Computed nanobody variants against a PadR-family transcriptional regulator

The target was a PadR family transcriptional regulator from Actinomycetes; the sequence may be one domain of it. PadR proteins are DNA-binding regulators of gene expression. The binder was a nanobody of 120 residues. Numbering is sequential along each chain.

Target sequence: MTPTGWTVLGFLSFQPRNGYQLRQAVQRSVGHYWGVSYGQLYPQLKLLAENGFIAPAEPEGDGGRQTVWRLTETGAEALAGWLATPAEPAQRRDEGLVKLLFSDHAGPAVMRRLIEERRVEARARRTRAEETIPGAHWPEGAEKSTETAMAAWLVRAHTVAMADAELAWCDQAEATIAEHFDGQDG
Starting nanobody sequence: QVQLQESGGGLVQPGGSLRLSCAASGSILIINRLGWYRQAPGKQREQVATIILRGATFYADSVKGRFTISRDNAKNTVYLQMNSLKPEDTAVYYCNARRILSPPATEDSWGQGTQVTVSS

A model of the two together, with the target as the first chain:
Amino acid sequence: MTPTGWTVLGFLSFQPRNGYQLRQAVQRSVGHYWGVSYGQLYPQLKLLAENGFIAPAEPEGDGGRQTVWRLTETGAEALAGWLATPAEPAQRRDEGLVKLLFSDHAGPAVMRRLIEERRVEARARRTRAEETIPGAHWPEGAEKSTETAMAAWLVRAHTVAMADAELAWCDQAEATIAEHFDGQDG
Amino acid sequence: QVQLQESGGGLVQPGGSLRLSCAASGSILIINRLGWYRQAPGKQREQVATIILRGATFYADSVKGRFTISRDNAKNTVYLQMNSLKPEDTAVYYCNARRILSPPATEDSWGQGTQVTVSS
């Protein structure tokens, strides 16, 4: 089971959704935390259906050309089992920090650009988290428990806190760069 | 480990309704799967309805549209609303709670059962 597959089961546990709705839900919430492949969404839907984890919802009303997917009992049990296992440790690939580490011979303009890139991304991540959690991904009319709202809030709060720490570090880094190169005469 | 006690069974005429209750000795918030099963004389126990995670419900084909499973977390109780009852619904009905420990390991709890009899 891929990260995309688990993410699909997670969103379908709230309500049935078509592929477009799933893409939107994944893009707005999970893509910032986990390397979910958006290009793999439709192949993953096919695989999940073939393995019996999801099925077409009953054909009530006109669903248009896109299939509306629902969890099967097997899919719901798989999701429950997965949630019960320990999370894998985060794996980080941070090209920006690697470039910064080796930027001593590139000069202050390159260093400042690397810091600014991080600031822009941190602000964007903060804004996206504030815009998407909670509500955007909850089924319309579904009962929201206090625990569900708390889980979504905790994830958003973590993203905001990390973005704020990154922004604060960017300020410190720029001040350090400025002090170092302003202190060099000649 | 949760203990389960069913109630609400009894004798009812075809077309009638009953509501089964399953009271748990502890919080059902930690239970991943709650369900109702039934066993008619001389037959194997069969799944009737389940609730998984936050409320995904699943029903046997023979009861779809007639039975509704629900849960009340504040009362630690699971319900089965049975409408349009038929003689073939006659069985002992069992409540089940499954907690997933470390997959594939699970912890199942079963009630003692409650008799439902549908006859004129």

In the starting model the nanobody sat mainly against a target helix that carries two acids, E73 and E77, among small residues such as A76, A80 and G81. From CDR1, binder R33 formed salt bridges with E73 and E77. Framework Q47 and CDR2 T50 each hydrogen-bonded to E73. Also in CDR2, I52 lay against E73, A76 and E77, L53 against L79, A80 and L83, and F58 against T72, E73 and A76, while R54 reached S13 and F14. CDR3 supplied I100, against A80 and G81, and P103, against G81 and T85.

The binding effects described here are plausible, but they and the structures were computed, not measured. Each variant is compared with the current lead, which at the outset was the starting design.

1. The first variant combined A56->I in CDR2 with L101->Y in CDR3. Computed binding went up, and the variant became the current lead. A56 had made no lasting contact with the target, whereas I56 rested against target S13 and A76. Residue 101 stayed marginal, its light touch moving from A84 to G81. R54 lost its contacts with S13 and F14, and I52 its contact with E77. The larger hydrophobic side chain at 56 probably helped by covering more of the surface, though the two mutations were not separated.

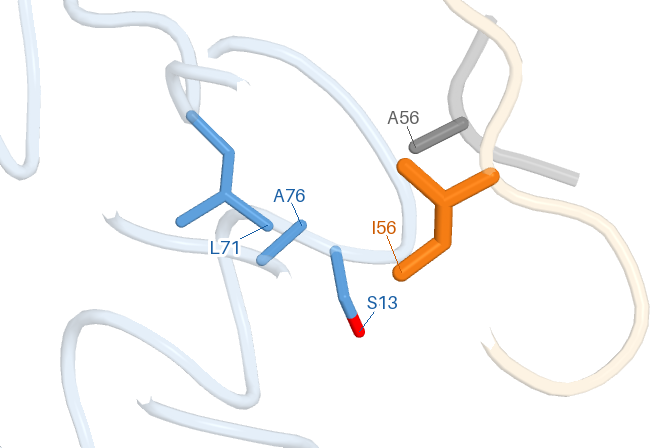
Close-up of A56->I, with the old side chain in gray, the new one in orange and target residues S13, L71 and A76 in blue. Here and below, any dashes link polar atoms that lie close in one sampled model; some don't hold up in repeat predictions, and the text doesn't count them.

2. The next variant carried R33->K in CDR1. The modelled interaction got stronger, and K33 was carried forward in the new current lead. Both side chains are positively charged, and K33 kept the salt bridges to target E73 and E77. It gave up the closer side-chain packing that R33 had made with E77, and P103 lost its contact with G81. Retained charge explains why the change was tolerated, but the contacts do not show why it was an improvement.

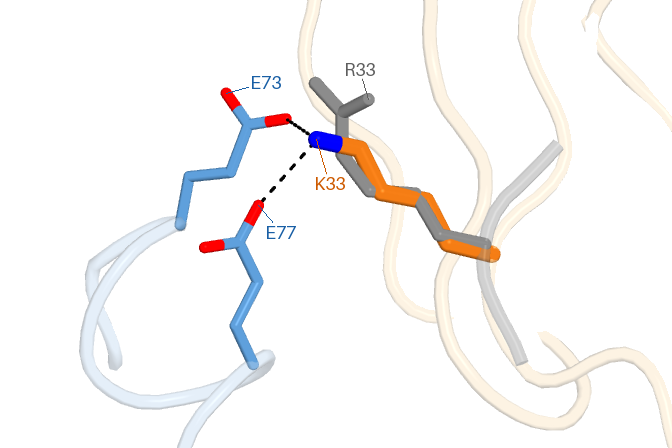
Close-up of R33->K with target residues E73 and E77.

3. This variant joined G55->R + F58->Y in CDR2 with I100->F in CDR3. Predicted affinity was essentially unchanged, so the current lead stayed in place. R55 gained a salt bridge to target E143, where G55 had offered no side chain. Y58 kept the contacts of F58 with T72, E73 and A76, added L71, and hydrogen-bonded to the backbone of L71 and T72. F100 moved from E77 to A80 and G81, and N32 lost its contact with A80. The added contacts brought no net computed gain, and the contacts do not say why.

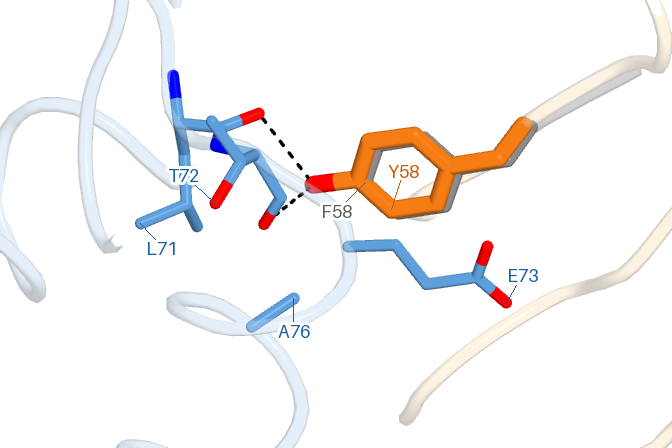
Close-up of F58->Y with target residues L71, T72, E73 and A76.

4. Here N32->G in CDR1 was combined with Y101->L + S102->G in CDR3. Computed binding went down, and the current lead was kept. N32 had rested against target A80, a contact that G32 could not make. L101 touched A80 and A84 only lightly, as Y101 had touched G81, and the slight contacts of S102 with G81 and T85 vanished. R54 gave up a salt bridge to E147 for contact with F14, while I100 gained A80. Two side chains cut back to glycine plausibly left less to hold the surface, but the three mutations cannot be told apart.

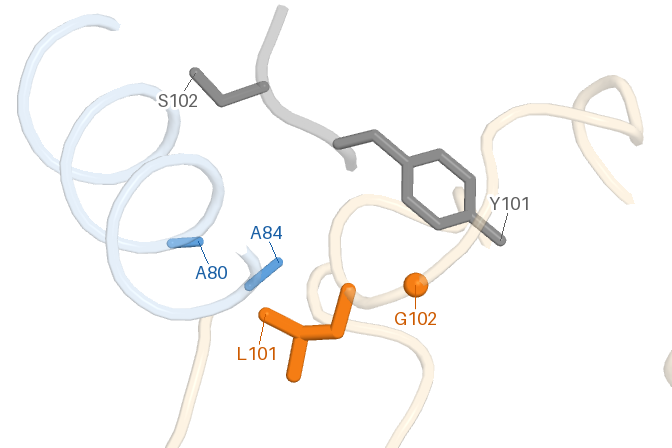
Close-up of Y101->L and S102->G with target residues A80 and A84, the old binder laid onto the new pose.

5. Two CDR2 positions changed together, T50->N + F58->N. The modelled interaction became much weaker, and the current lead did not change. N50 still hydrogen-bonded to target E73, as T50 had. At 58, the broad contact of phenylalanine with T72, E73 and A76 shrank to a faint touch on E73. Q47 also lost its hydrogen bond to E73, despite new contacts from I56 to L71 and P103 to G81. Replacing an aromatic ring with a small polar side chain is a likely part of the loss, though T50->N may have contributed.

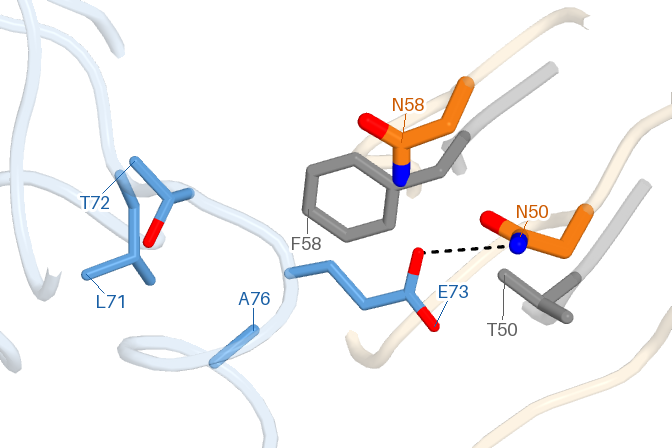
Close-up of T50->N and F58->N with target residues L71, T72, E73 and A76.

6. The following variant held R54->H + F58->H in CDR2 and S102->L in CDR3. Predicted affinity fell sharply, leaving the current lead as it was. In that lead, R54 formed a salt bridge with target E147, F58 covered T72, E73 and A76, and S102 lightly touched G81 and T85. The model gave no dependable placement for the variant, so its new contacts cannot be read. Histidine is more polar than phenylalanine and usually carries less positive charge than arginine, which may have hurt at both CDR2 positions.

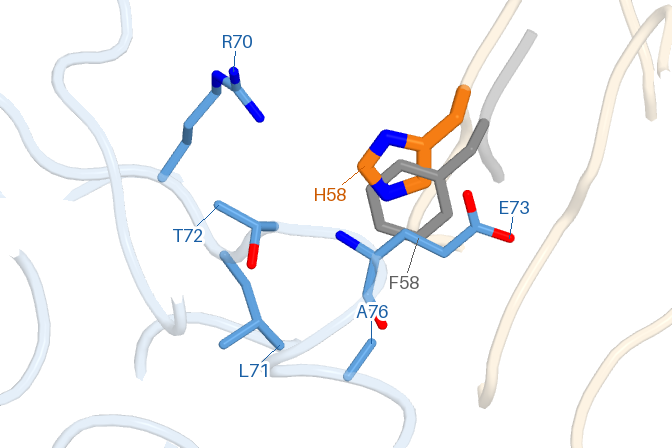
Close-up of F58->H with target residues R70, L71, T72, E73 and A76.

7. F58->Y was then tested alone in CDR2. Computed binding dropped, and F58 remained in the current lead. Y58 held the same contacts with target T72, E73 and A76 and added hydrogen bonds to the backbone of L71 and T72. On contacts alone this should have looked favorable, so they do not explain the decline.

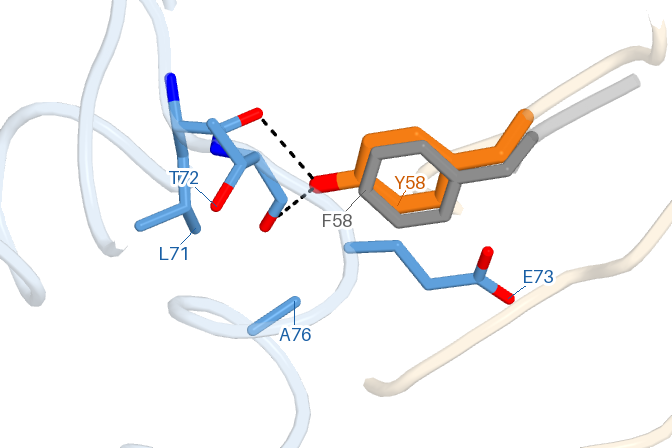
Close-up of F58->Y, tested alone, with target residues L71, T72, E73 and A76.

8. P104->G was a single mutation in CDR3. The modelled interaction held steady, and the current lead was retained. Neither P104 nor G104 made a lasting contact with the target. Nearby, R98 gained a salt bridge to E77, I100 reached A80 and P103 reached G81, while N32 lost A80. Glycine is more flexible than proline and may have let CDR3 resettle, but with no net computed benefit.

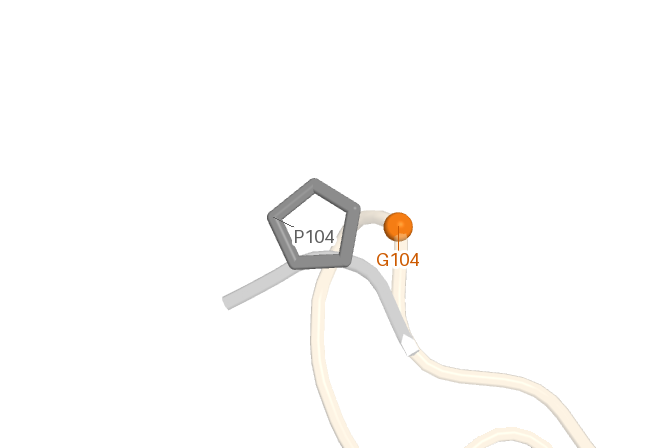
Close-up of P104->G, where no target residue is close enough to be drawn.

9. This variant paired N32->Q in CDR1 with T50->N in CDR2. Predicted affinity fell by a large margin, and the current lead stood. Both new side chains kept the old contacts, Q32 with target A80 and N50 with E73. The losses lay elsewhere, in the salt bridge from R54 to E147 and the contact of I100 with E77. Losing a charge pair may have contributed, but the size of the drop is not explained. T50->N had now appeared in two strongly weakened variants, each time with a partner.

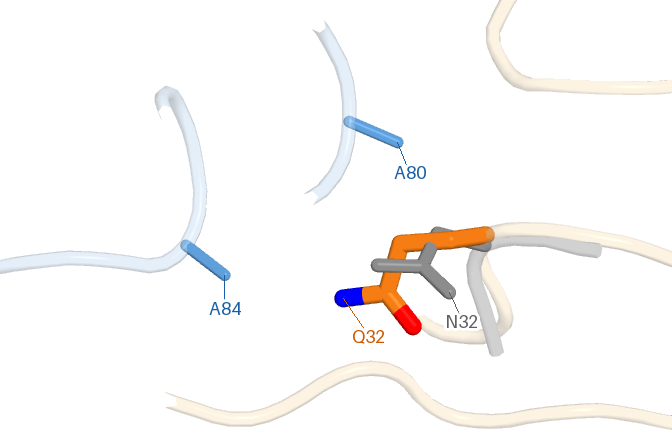
Close-up of N32->Q with target residues A80 and A84.

10. K33->R in CDR1 was joined by I56->L + F58->Y in CDR2. Computed binding decreased, so the current lead was unchanged. R33 kept the salt bridges to target E73 and E77 and regained its packing on E77. L56 held S13 but lost A76, and Y58 again added hydrogen bonds to the backbone of L71 and T72. I52 gained E77, whereas N32 lost A80, L53 lost L83 and I100 lost E77. The thinner hydrophobic contact is one possible reason, and no single mutation can be blamed.

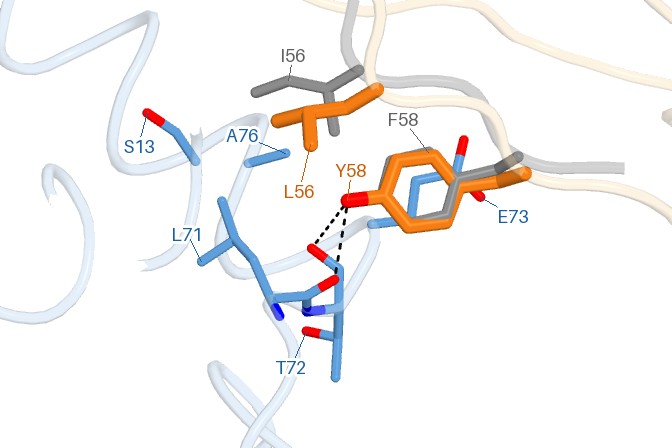
Close-up of I56->L and F58->Y with target residues S13, L71, T72, E73 and A76.

11. In CDR3, I100->Y was made alone. The modelled interaction was about as strong as before, and the current lead stayed. I100 had rested against target E77, while Y100 turned to A80 and G81. N32 lost A80, L53 lost L83 and R54 lost its salt bridge to E147. The new aromatic contact may have offset those losses, which would suggest a position open to more than one large side chain.

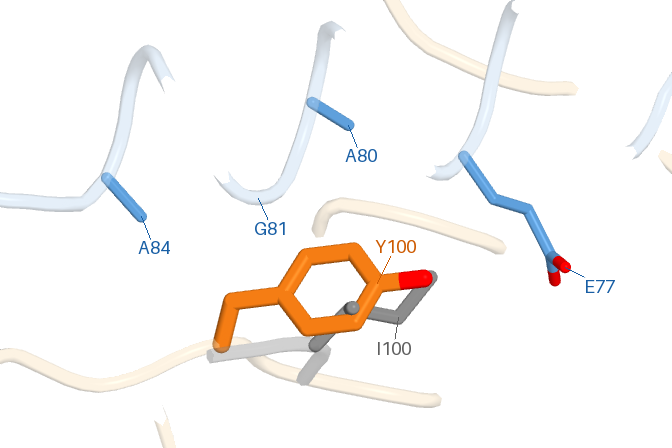
Close-up of I100->Y with target residues E77, A80, G81 and A84.

12. I52->G removed a CDR2 side chain outright. Predicted affinity collapsed, and I52 was kept in the current lead. I52 had lain against target A76, and glycine has no side chain to replace it. The variant had no reliable modelled placement, so its contacts cannot be compared. Lost hydrophobic surface is the likeliest cause, and here only one mutation was involved.

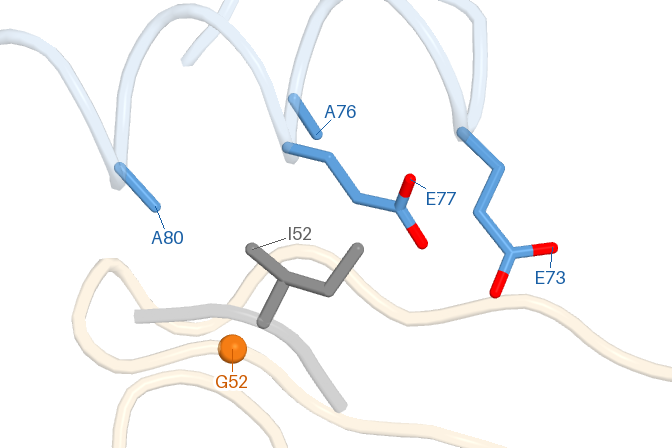
Close-up of I52->G with target residues E73, A76, E77 and A80, the variant laid onto the earlier design's pose.

13. F58->Q was another single mutation in CDR2. Computed binding went down steeply, and the current lead held. F58 had covered target T72, E73 and A76, but the model did not place the glutamine variant dependably. A polar, non-aromatic side chain probably suited this partly hydrophobic patch poorly.

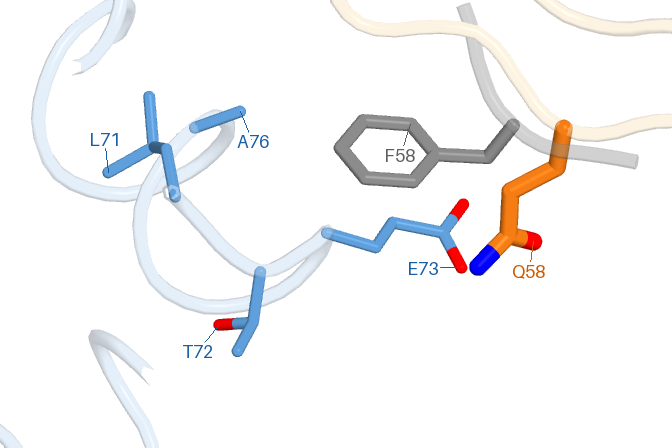
Close-up of F58->Q with target residues L71, T72, E73 and A76.

14. L53->F, also in CDR2, enlarged a hydrophobic side chain. The modelled interaction weakened, and L53 remained in the current lead. F53 met the same target residues as L53, namely L79, A80 and L83, but neighboring I56 lost its contact with A76. The bulkier ring may have disturbed its surroundings.

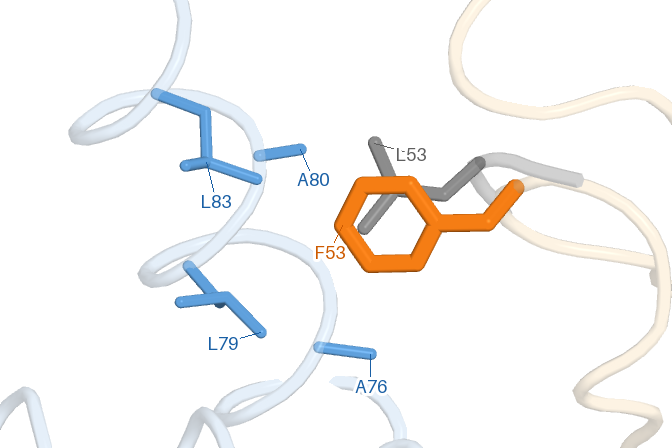
Close-up of L53->F with target residues A76, L79, A80 and L83.

15. G55->R + F58->Y in CDR2 came together with P104->G in CDR3. Predicted affinity rose, and this variant became the current lead. The side chain of R55 hydrogen-bonded to the backbone of target E147 and lay against that residue. Y58 covered L71, T72, E73 and A76 and hydrogen-bonded to the backbone of L71 and T72. G104 still made no contact, but R98 gained a salt bridge to E77 and P103 gained W6 and G81, while L53 lost L79. Alone, F58->Y had weakened the computed binding and P104->G had left it level, so the gain probably depended on R55 or on the combination.

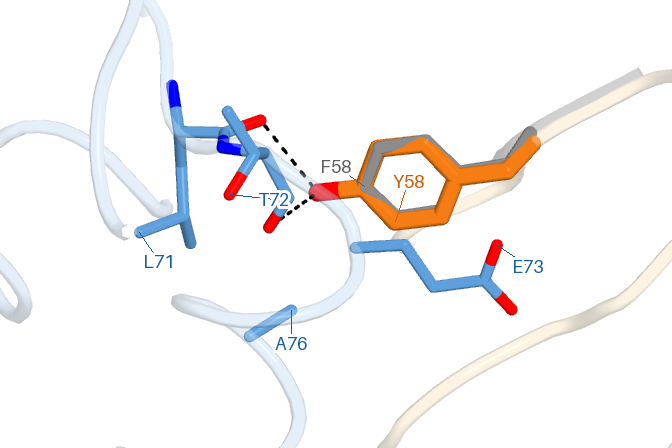
Close-up of F58->Y, made with G55->R and P104->G, with target residues L71, T72, E73 and A76.

16. R54->K + Y58->L altered two CDR2 positions of the new lead. Computed binding slipped back, and the current lead was kept. K54 formed a salt bridge with target E147 and a hydrogen bond with S145, where R54 had made only slight contact. L58, however, kept only E73, losing L71, T72 and A76 along with both backbone hydrogen bonds. Q47 lost its hydrogen bond to E73 and P103 lost W6, while L53 regained L79. Leucine has neither the ring nor the hydroxyl of tyrosine, which may have outweighed the gains at 54.

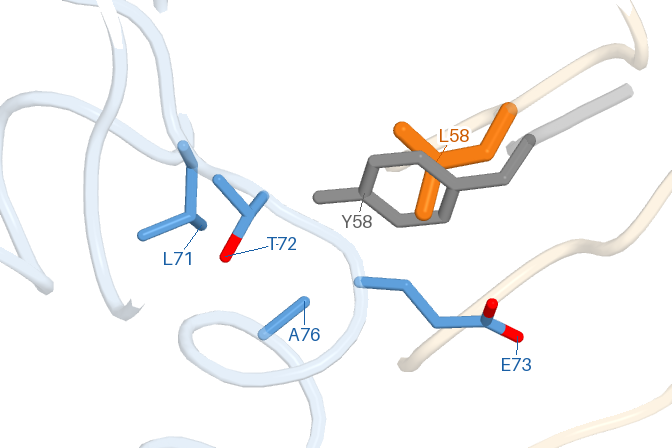
Close-up of Y58->L with target residues L71, T72, E73 and A76.

17. The last variant combined R55->Y + Y58->N in CDR2 with P103->F in CDR3. The modelled interaction weakened greatly, and the current lead was unchanged. Y55 left target E147 for F14. N58 hydrogen-bonded to E73 but lost the wider contacts of Y58, and F103 only grazed T85 where P103 had met W6, G81 and W82. K33, I52 and L53 shifted among E73, A76 and E77 without compensating. Lost aromatic surface at 58 is a plausible contributor, though the three mutations were not separated.

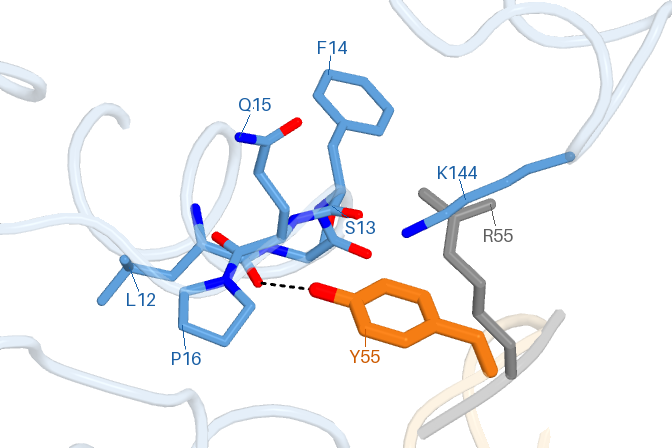
Close-up of R55->Y with target residues L12, S13, F14, Q15, P16 and K144, the old binder laid onto the new pose.

The best design overall was the lead set by variant 15. It carried R33->K, G55->R, A56->I, F58->Y, L101->Y and P104->G, and its computed binding was far stronger than that of the starting design. Confidence in its modelled interface was only moderate.

Final nanobody sequence: QVQLQESGGGLVQPGGSLRLSCAASGSILIINKLGWYRQAPGKQREQVATIILRRITYYADSVKGRFTISRDNAKNTVYLQMNSLKPEDTAVYYCNARRIYSPGATEDSWGQGTQVTVSS

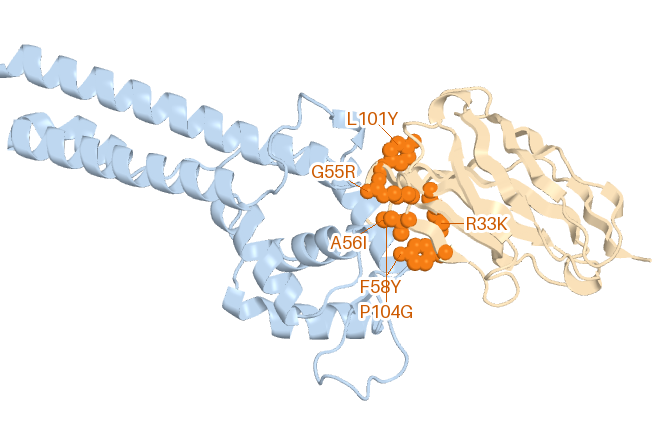
The whole final complex, with the target in pale blue, the binder in pale orange and the side chains that differ from the start as orange spheres.

Taken together, the predictions favored a binder that matches the target's acidic helix with positive charge and covers its small residues with hydrophobic side chains. Position 33 called for a basic residue facing E73 and E77, with lysine ahead of arginine in the one direct comparison. In CDR2, I52 was the clearest hydrophobic anchor, and its removal was very costly. L53 was preferred to phenylalanine. Isoleucine at 56 accompanied a gain, and leucine there accompanied a loss, both in combinations.

Position 58 favored a large aromatic side chain over T72, E73 and A76. Glutamine failed there alone, and asparagine, histidine and leucine appeared only in weakened combinations. The choice between phenylalanine and tyrosine depended on the surrounding sequence. Arginine at 55 looked useful near E147, but was never tested alone. T50 is best left in place, since both combinations containing T50->N lost heavily even though the hydrogen bond to E73 survived.

In CDR3, position 100 accepted isoleucine or tyrosine about equally, and P103 is prudently kept. The main things to avoid were glycine at 52 and small or polar replacements at 58. A hydrogen bond gained or kept in a model was not, by itself, a sign of stronger predicted binding.